A single tyrosine stands out in the site considered here, on the sigma 54 modulation protein of Myxococcus xanthus. It lies on a strand near the start of the chain, with loops and a helix close by.

The target sequence, which may be one domain of the protein, is MNRALQITYRGMETSEALSEHIRDHAGKLEQFYDGIVGCHVVVEEPHRHKQHGRHFHVRVDVSVPGRNIVASRDPQARTGHEDAYQAVTEAFDAARRQLQHYADALNTHHG

The starting minibinder is DEENDIHIFILRVRLPDGSTGYRELRLETRNGERRFTVYYFDEDGNRLPIELSEEEFEEILEEYLEYLRNQ

In silico complex, binder last:
């Protein structure tokens, strides 16, 4: 069965390692909830032309029947170690938590 | 505004040997110039030397453009 994963790199070049990381997370999310019909991940580095501290914004948009589940992370620059890898992980963790809430609401017939 | 966007469409597909892999359509857009490439990978992430006919390539591209239009 084919499931669409779309990755958009905006204001930055692609990264094979980051794409693999995203693909791995999307695969795990699909195993967690097989009702997923698609996933779109946007990775932005709006200040890539600056040399100090890489700053990434990651959005994960998971399509399920009836709605989209959207989670994003704007990593804090205060640490000085902005890591797109970690931002992706955190965005997918947030999406998984929202999916769990969605799935729990579907399984509850008390109402 | 000039923006350089790179879109990667990834679908899980059945490879010729019957195993599962994925297809990556890469669209780079820069100031009205577009470049399409299609890659196939096995489940371990190794690139496979699969060649597409012109008809196959055009079908993949049209499918992608239709997805974009329906978003």
């Amino acid at each position: 069965m084919n499931r669409a994963l779309q990755i958009t790199y905006r204001g930055m070049e692609t990264s094979e390692a980051l794409s693999e990381h995203i693909r791995d997370h999307a695969g795990k999310l699909e195993q967690f909830y097989d009702g997923i019909v698609g996933c779109h991940v946007v990775v932005e580095e709006p200040h890539r032309h600056k040399q100090h501290g890489r700053h990434f914004h990651v959005r994960v948009d998971v399509s399920v029947p009836g709605r989209n589940i959207v989670a994003s992370r704007d990593p804090q620059a205060r640490t000085g170690h902005e890591d797109a890898y970690q931002a992706v992980t955190e965005a997918f963790d947030a999406a998984r938590r929202q999916l769990q809430h969605y799935a729990d609401a579907l399984n509850t017939h008390h109402g | 505004d000039e923006e350089n966007d790179i879109h990667i469409f990834i679908l899980r597909v059945r490879l010729p040997d019957g195993s599962t892999g994925y297809r990556e359509l890469r669209l780079e857009t820069r100031n009205g110039e577009r470049r399409f490439t299609v890659y196939y990978f096995d489940e371990d992430g190794n690139r496979l030397p699969i060649e597409l006919s012109e008809e196959e390539f055009e079908e993949i591209l049209e499918e992608y453009l239709e997805y974009l239009r329906n978003q």

All structures and outcomes here are computed predictions, not measurements. Each mutant is built on the incumbent, the best design so far, and compared with it. Every change is in the binder. The starting design has no reliable predicted position on the target.

We begin with Ile6→Thr and Ile10→Val, both on the binder's first strand, where neither isoleucine has contacts we can assign. The predicted consequence for complex formation is a gain, and this mutant becomes the incumbent. Thr6 forms a backbone hydrogen bond with target Tyr9 and rests against target Thr14, while Val10 pairs with the backbone of target Leu5 and packs against it. The two strands now lie side by side, as in a β-sheet, though we cannot say which change allows this.

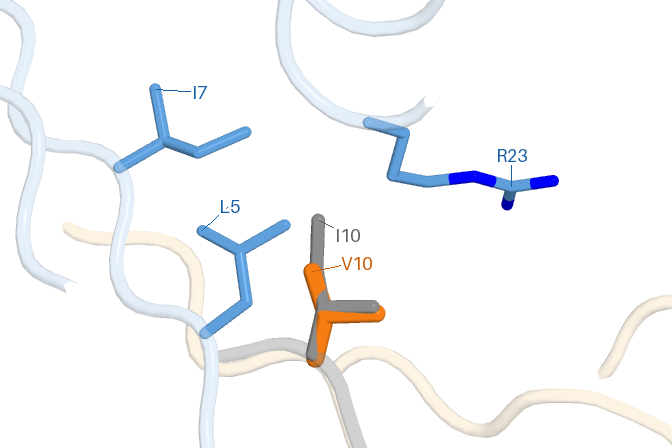
Ile10→Val near target Leu5, Ile7 and Arg23, with the old side chain gray, the new one orange and target residues blue. Here and below, any dashes link polar atoms that lie close in one sampled model; the text goes by what most predictions agree on, which may be fewer bonds.

Next come Ile8→Lys and Tyr67→Ser. Ile8 pairs with the backbone of target Ile7 and leans on target Tyr9; Tyr67, on the binder's helix, touches target Ala4. These changes likely disfavor complex formation strongly, and are dropped. No dependable complex emerges. Lysine may put a charge where a nonpolar group belongs, but losing the tyrosine ring could also matter.

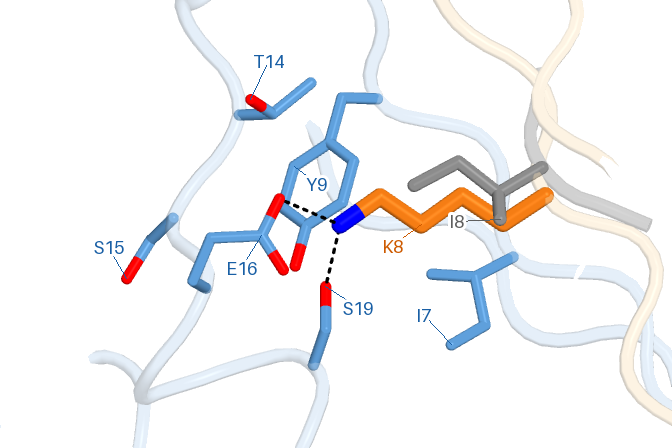
Ile8→Lys with target Ile7, Tyr9, Thr14 and Glu16.

Ile8→Leu and Val10→Ile alter the residues that pack against target Tyr9 and Leu5, respectively. Introducing them is predicted to raise binding, and both are carried forward. The backbone bonds persist, Leu8 adds side-chain contact with target Ile7, and Ile10 reaches target Ile7 and Arg23 as well as Leu5. Binder Leu11 also settles against target Ala4. Together, the new side chains seem to cover the nonpolar patch more fully.

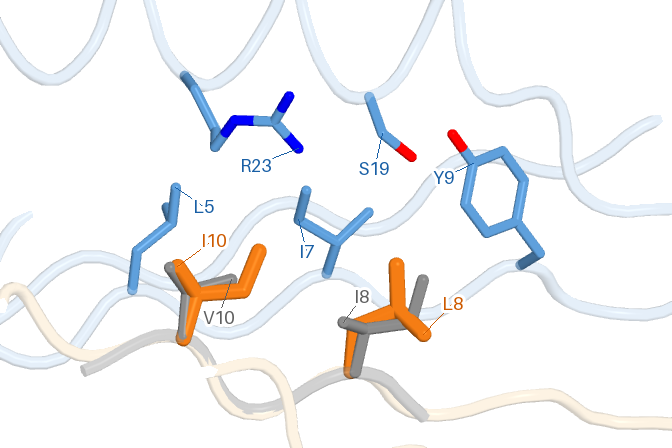
Val10→Ile and Ile8→Leu with target Leu5, Ile7, Tyr9 and Arg23.

Now take Leu8→Arg with Arg12→Met. Leu8 lies against target Ile7 and Tyr9, and Arg12 makes a backbone hydrogen bond to target Asn2. The computed consequence is a large loss, so the incumbent stays. The binder no longer docks convincingly. As with lysine, a long charged side chain at position 8 is the natural suspect, although Arg12 changes too.

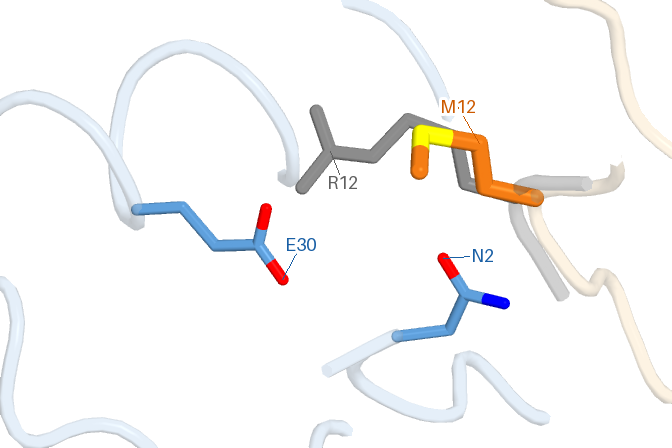
Arg12→Met, overlaid on the incumbent's pose, with target Asn2 and Glu30.

Leu8→Ala and Leu11→His replace one leucine that touches target Ile7 and Tyr9 and another that touches target Ala4. The pair likely hinders complex formation severely and is discarded. There is no trustworthy structure to inspect. Alanine may be too short to cover the patch, and histidine makes a second nonpolar contact more polar.

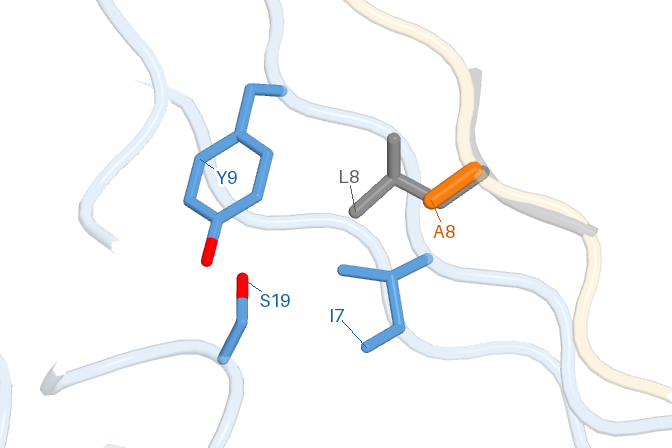
Leu8→Ala with target Ile7, Tyr9 and Ser19.

The next mutant carries Asp5→Glu and Glu33→Arg. Asp5 rests on target Arg10 and hydrogen-bonds to the backbone of target Gly11, whereas Glu33, on the third strand, has no persistent target contact. These changes should leave predicted binding about where it is, and the incumbent holds. Glu5 gives up the Gly11 bond for a salt bridge with Arg10, perhaps an even trade. Arg33 finds no steady partner.

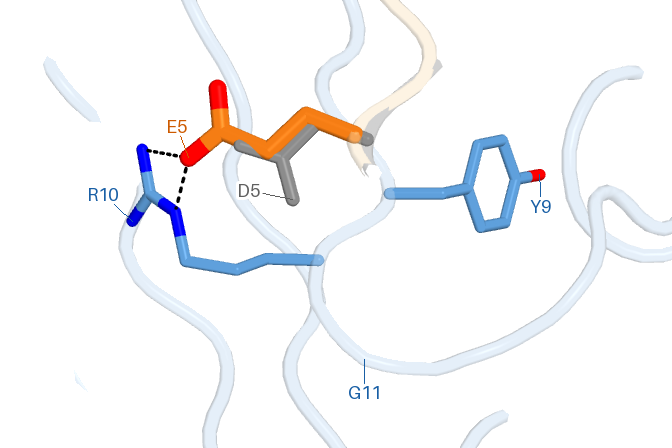
Asp5→Glu with target Tyr9, Arg10 and Gly11.

Consider Leu8→Asn with Gln71→Ser. Leu8 covers target Ile7 and Tyr9, while Gln71, at the binder's tail, only grazes target Gln6. The modelled effect is a steep loss, and neither change is kept. The complex becomes uncertain. Asparagine is close to leucine in size but polar, so it probably suits this patch poorly; the faint tail contact is a less plausible cause.

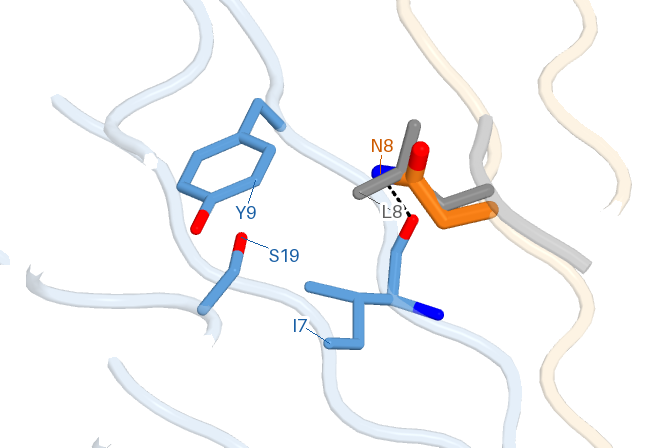
Leu8→Asn with target Ile7, Tyr9 and Ser19.

Asp5→Trp and Thr6→Val change neighbors, the first touching target Arg10 and Gly11, the second target Tyr9 and Thr14. They likely work strongly against complex formation and are set aside. The binder finds no reliable placement. Tryptophan may be too bulky beside the target's loop, or the hydroxyl at position 6 may matter, since valine has threonine's shape without it.

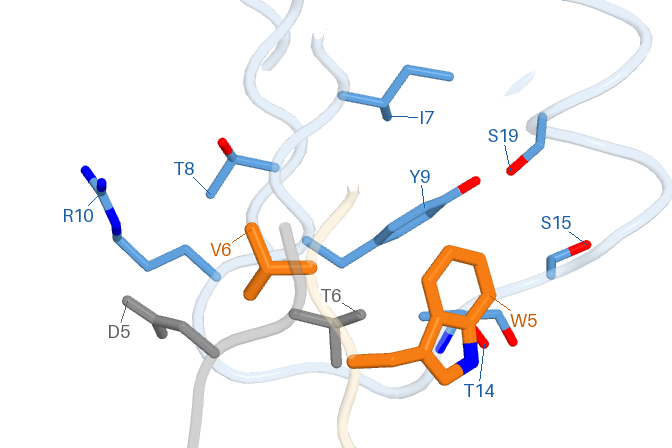
Thr6→Val and Asp5→Trp, overlaid on the incumbent's pose, with target Tyr9, Arg10 and Thr14.

Ile10→Val now joins Arg12→Met. Ile10 packs against target Leu5, Ile7 and Arg23, and Arg12 bonds to target Asn2. Introducing them is expected to lower binding, so the incumbent remains. Val10 no longer reaches Ile7, and Met12 loses the Asn2 bond and merely brushes target Met1. Binder Asp5 also lets go of target Gly11, and a new salt bridge from binder Glu24 to target Arg23 apparently cannot compensate. Because the complex survives with Met12, the earlier collapse points more toward Arg8.

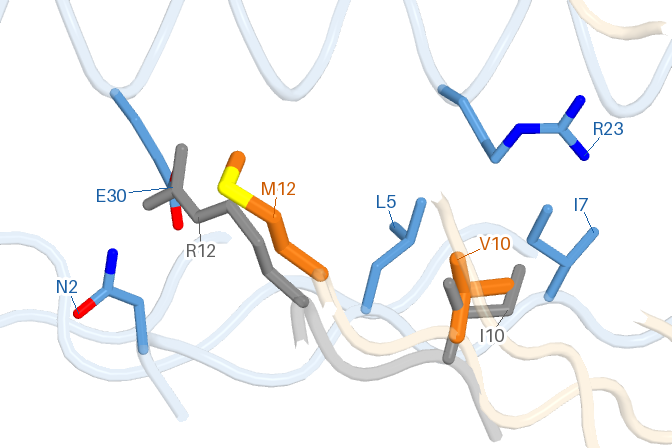
Ile10→Val and Arg12→Met with target Asn2, Leu5, Ile7 and Arg23.

Leu8→Lys and Ile10→Met change both residues that pack against target Ile7. The predicted consequence is a heavy loss, and the mutant is dropped. No credible docking remains. Lysine again accompanies a collapse, this time with a different partner, which strengthens the case against charge at position 8. Methionine's own effect cannot be separated out.

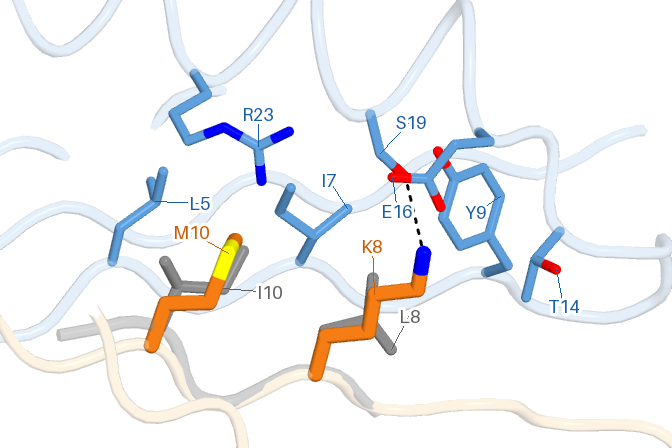
Leu8→Lys and Ile10→Met with target Leu5, Ile7, Tyr9 and Arg23.

Turn to His7→Phe and Asp44→Asn. His7 hydrogen-bonds to target Thr8, and Asp44, in a loop, has a glancing contact with target Glu20. The changes likely disfavor complex formation and are not retained. Phe7 lies against Thr8 without the hydrogen bond, and Asn44 has no lasting contact. This side of the strand may prefer a polar partner, which phenylalanine cannot be.

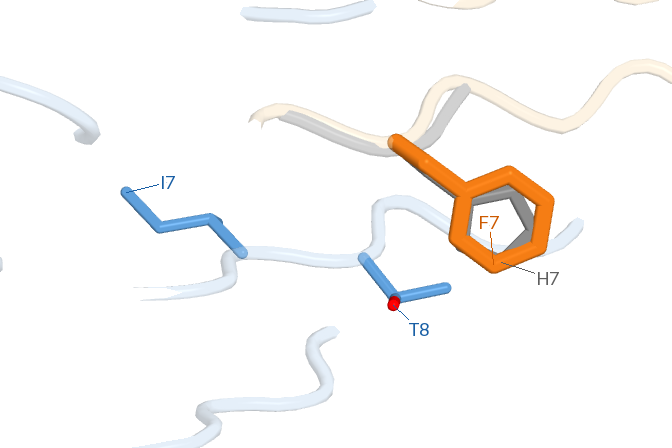
His7→Phe with target Ile7 and Thr8.

Asp5→Val and Thr6→Ser revisit the residues facing target Arg10 and Gly11, and target Tyr9 and Thr14. Introducing them leaves predicted binding essentially intact, and the incumbent is unchanged. Val5 still touches Arg10, and Ser6 keeps the backbone bond with Tyr9. Their contacts with Gly11 and Thr14 disappear, as do binder Arg26's hydrogen bond to target Thr14 and binder Tyr67's contact with target Ala4. Position 5 therefore seems not to need a charge, and serine's retained hydroxyl may be why it is tolerated.

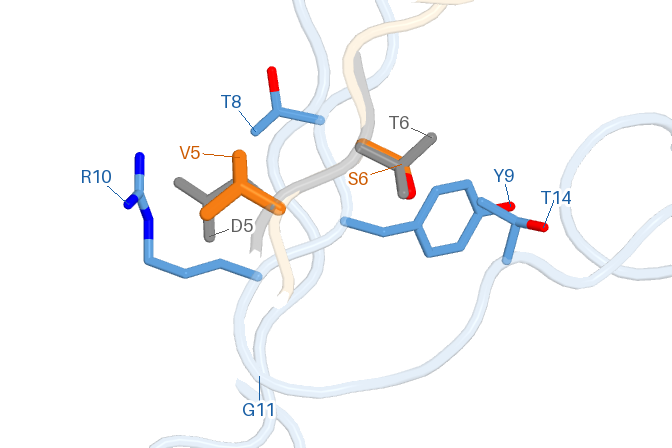
Thr6→Ser and Asp5→Val with target Tyr9, Arg10, Gly11 and Thr14.

Asp5→Glu returns, now with Ile60→Val. Asp5 touches target Arg10 and Gly11, while Ile60, in the helix, has no regular contact with the target. The computed result is a gain, giving a new incumbent. Glu5 again swaps the Gly11 bond for a salt bridge with Arg10, Val60 has no steady contact, and binder Ile10 loses touch with target Arg23. Since Glu5 brought no gain in its earlier pairing, the contacts do not explain this result.

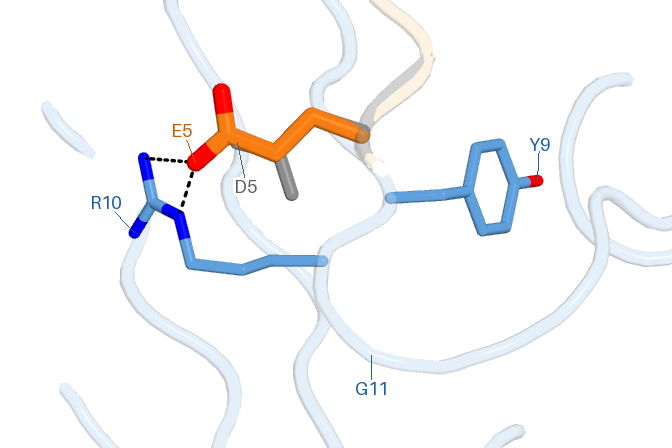
Asp5→Glu beside target Arg10, with Tyr9 and Gly11.

In Leu8→Tyr and Tyr22→Pro, the leucine covers target Ile7 and Tyr9, and the tyrosine, on the binder's second strand, lies against target Arg23. The pair likely disfavors complex formation greatly and is discarded. The binder's position becomes unreliable. A tyrosine ring may crowd position 8, while proline, which lacks a backbone NH, may disrupt the binder's own sheet.

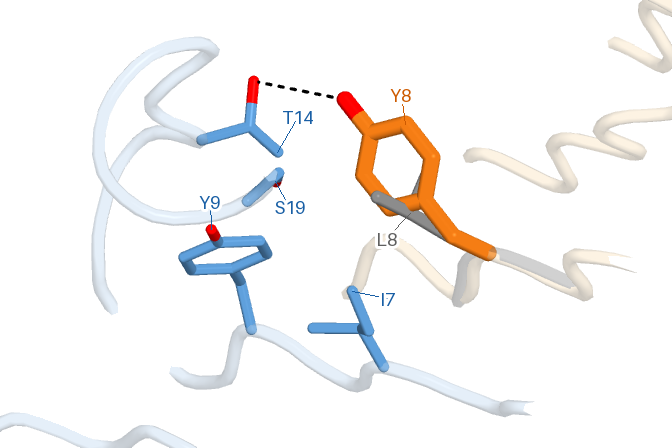
Leu8→Tyr with target Ile7, Tyr9, Thr14 and Ser19.

Thr6→Leu comes with Arg26→Leu. Thr6 pairs with target Tyr9 and packs against target Thr14, which Arg26 touches only lightly. Introducing them is predicted to lower binding sharply, so neither stays. No convincing complex forms. Isoleucine, valine and leucine at position 6 have now all appeared in designs that fail to dock, suggesting a preference for a small hydroxyl-bearing residue, although none is tested alone.

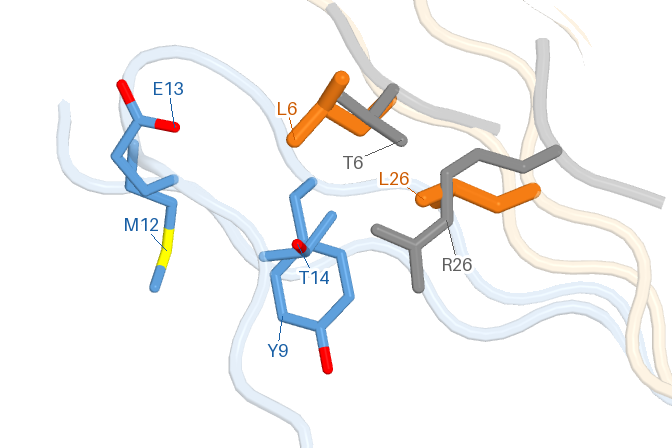
Thr6→Leu and Arg26→Leu with target Tyr9, Met12, Glu13 and Thr14.

Next are Ile10→Thr and Tyr67→Phe. Ile10 packs against target Leu5 and Ile7, and Tyr67 against target Ala4 and Gln6. The predicted consequence is a large loss, and the incumbent stands. Thr10 keeps the backbone bond with Leu5 but loses the side-chain packing, and Phe67 retains only Ala4. Binder Tyr22 leaves target Arg23, and binder Glu24 comes near the like charge of target Glu16. Backbone pairing alone appears insufficient, though the missing tyrosine hydroxyl may contribute.

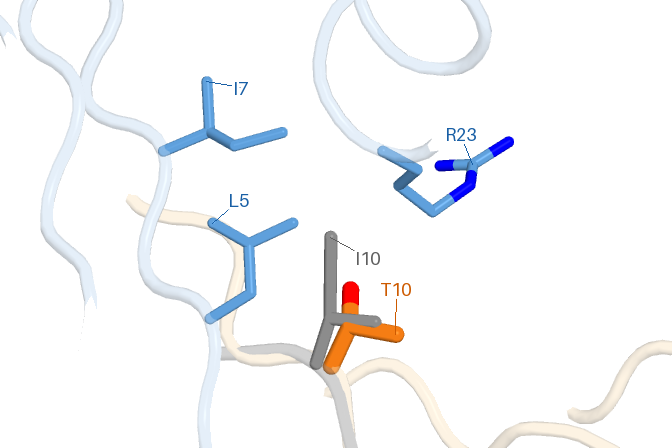
Ile10→Thr with target Leu5, Ile7 and Arg23.

Glu5→Asp is paired with Leu27→Ala. Glu5 holds the salt bridge with target Arg10, and Leu27, on the second strand, has no stable target contact. These changes likely favor complex formation, and both are kept. Asp5 rests on Arg10 and regains the bond to target Gly11, while binder His7 moves its hydrogen bond and packing from target Thr8 to Gln6. Ala27 has no steady contact but might act through the binder's fold; the cause remains unclear.

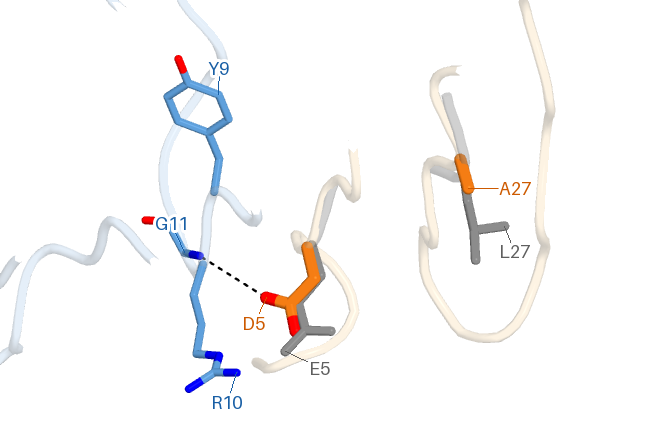
Glu5→Asp and Leu27→Ala with target Tyr9, Arg10 and Gly11.

That mutant is the best overall, with a confidently modelled interface and far better predicted binding than the start. Its net changes are Ile6→Thr, Ile8→Leu, Leu27→Ala and Ile60→Val.

Its sequence is DEENDTHLFILRVRLPDGSTGYRELRAETRNGERRFTVYYFDEDGNRLPIELSEEEFEEVLEEYLEYLRNQ

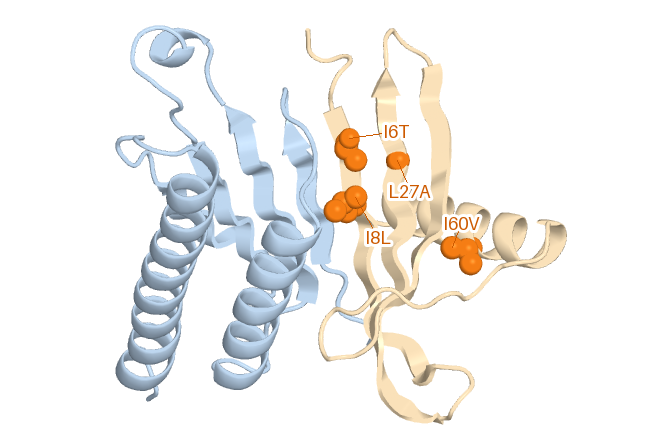
The final complex, with the target pale blue, the binder pale orange and side chains that differ from the start as orange spheres.

The predictions favor a binder that lays a strand alongside the target's, with binder positions 6, 8 and 10 bonding to the backbones of target Tyr9, Ile7 and Leu5. Position 6 does best with threonine or serine. Positions 8 and 10 want branched nonpolar side chains, with leucine and isoleucine the best combination seen. Around this core, binder position 7 seems to prefer a hydrogen-bonding residue, and position 5 accepts aspartate, glutamate or valine beside target Arg10. In the best design, binder Phe9, Leu11 and Tyr67 gather around target Ala4, binder Tyr22 rests on target Arg23, and binder Arg47 forms a salt bridge with target Glu16.

Because changes always come in pairs, the cautions are inferences. The predictions argue against charged, polar, tiny or aromatic residues at binder position 8, purely nonpolar ones at position 6, and a small polar one at position 10.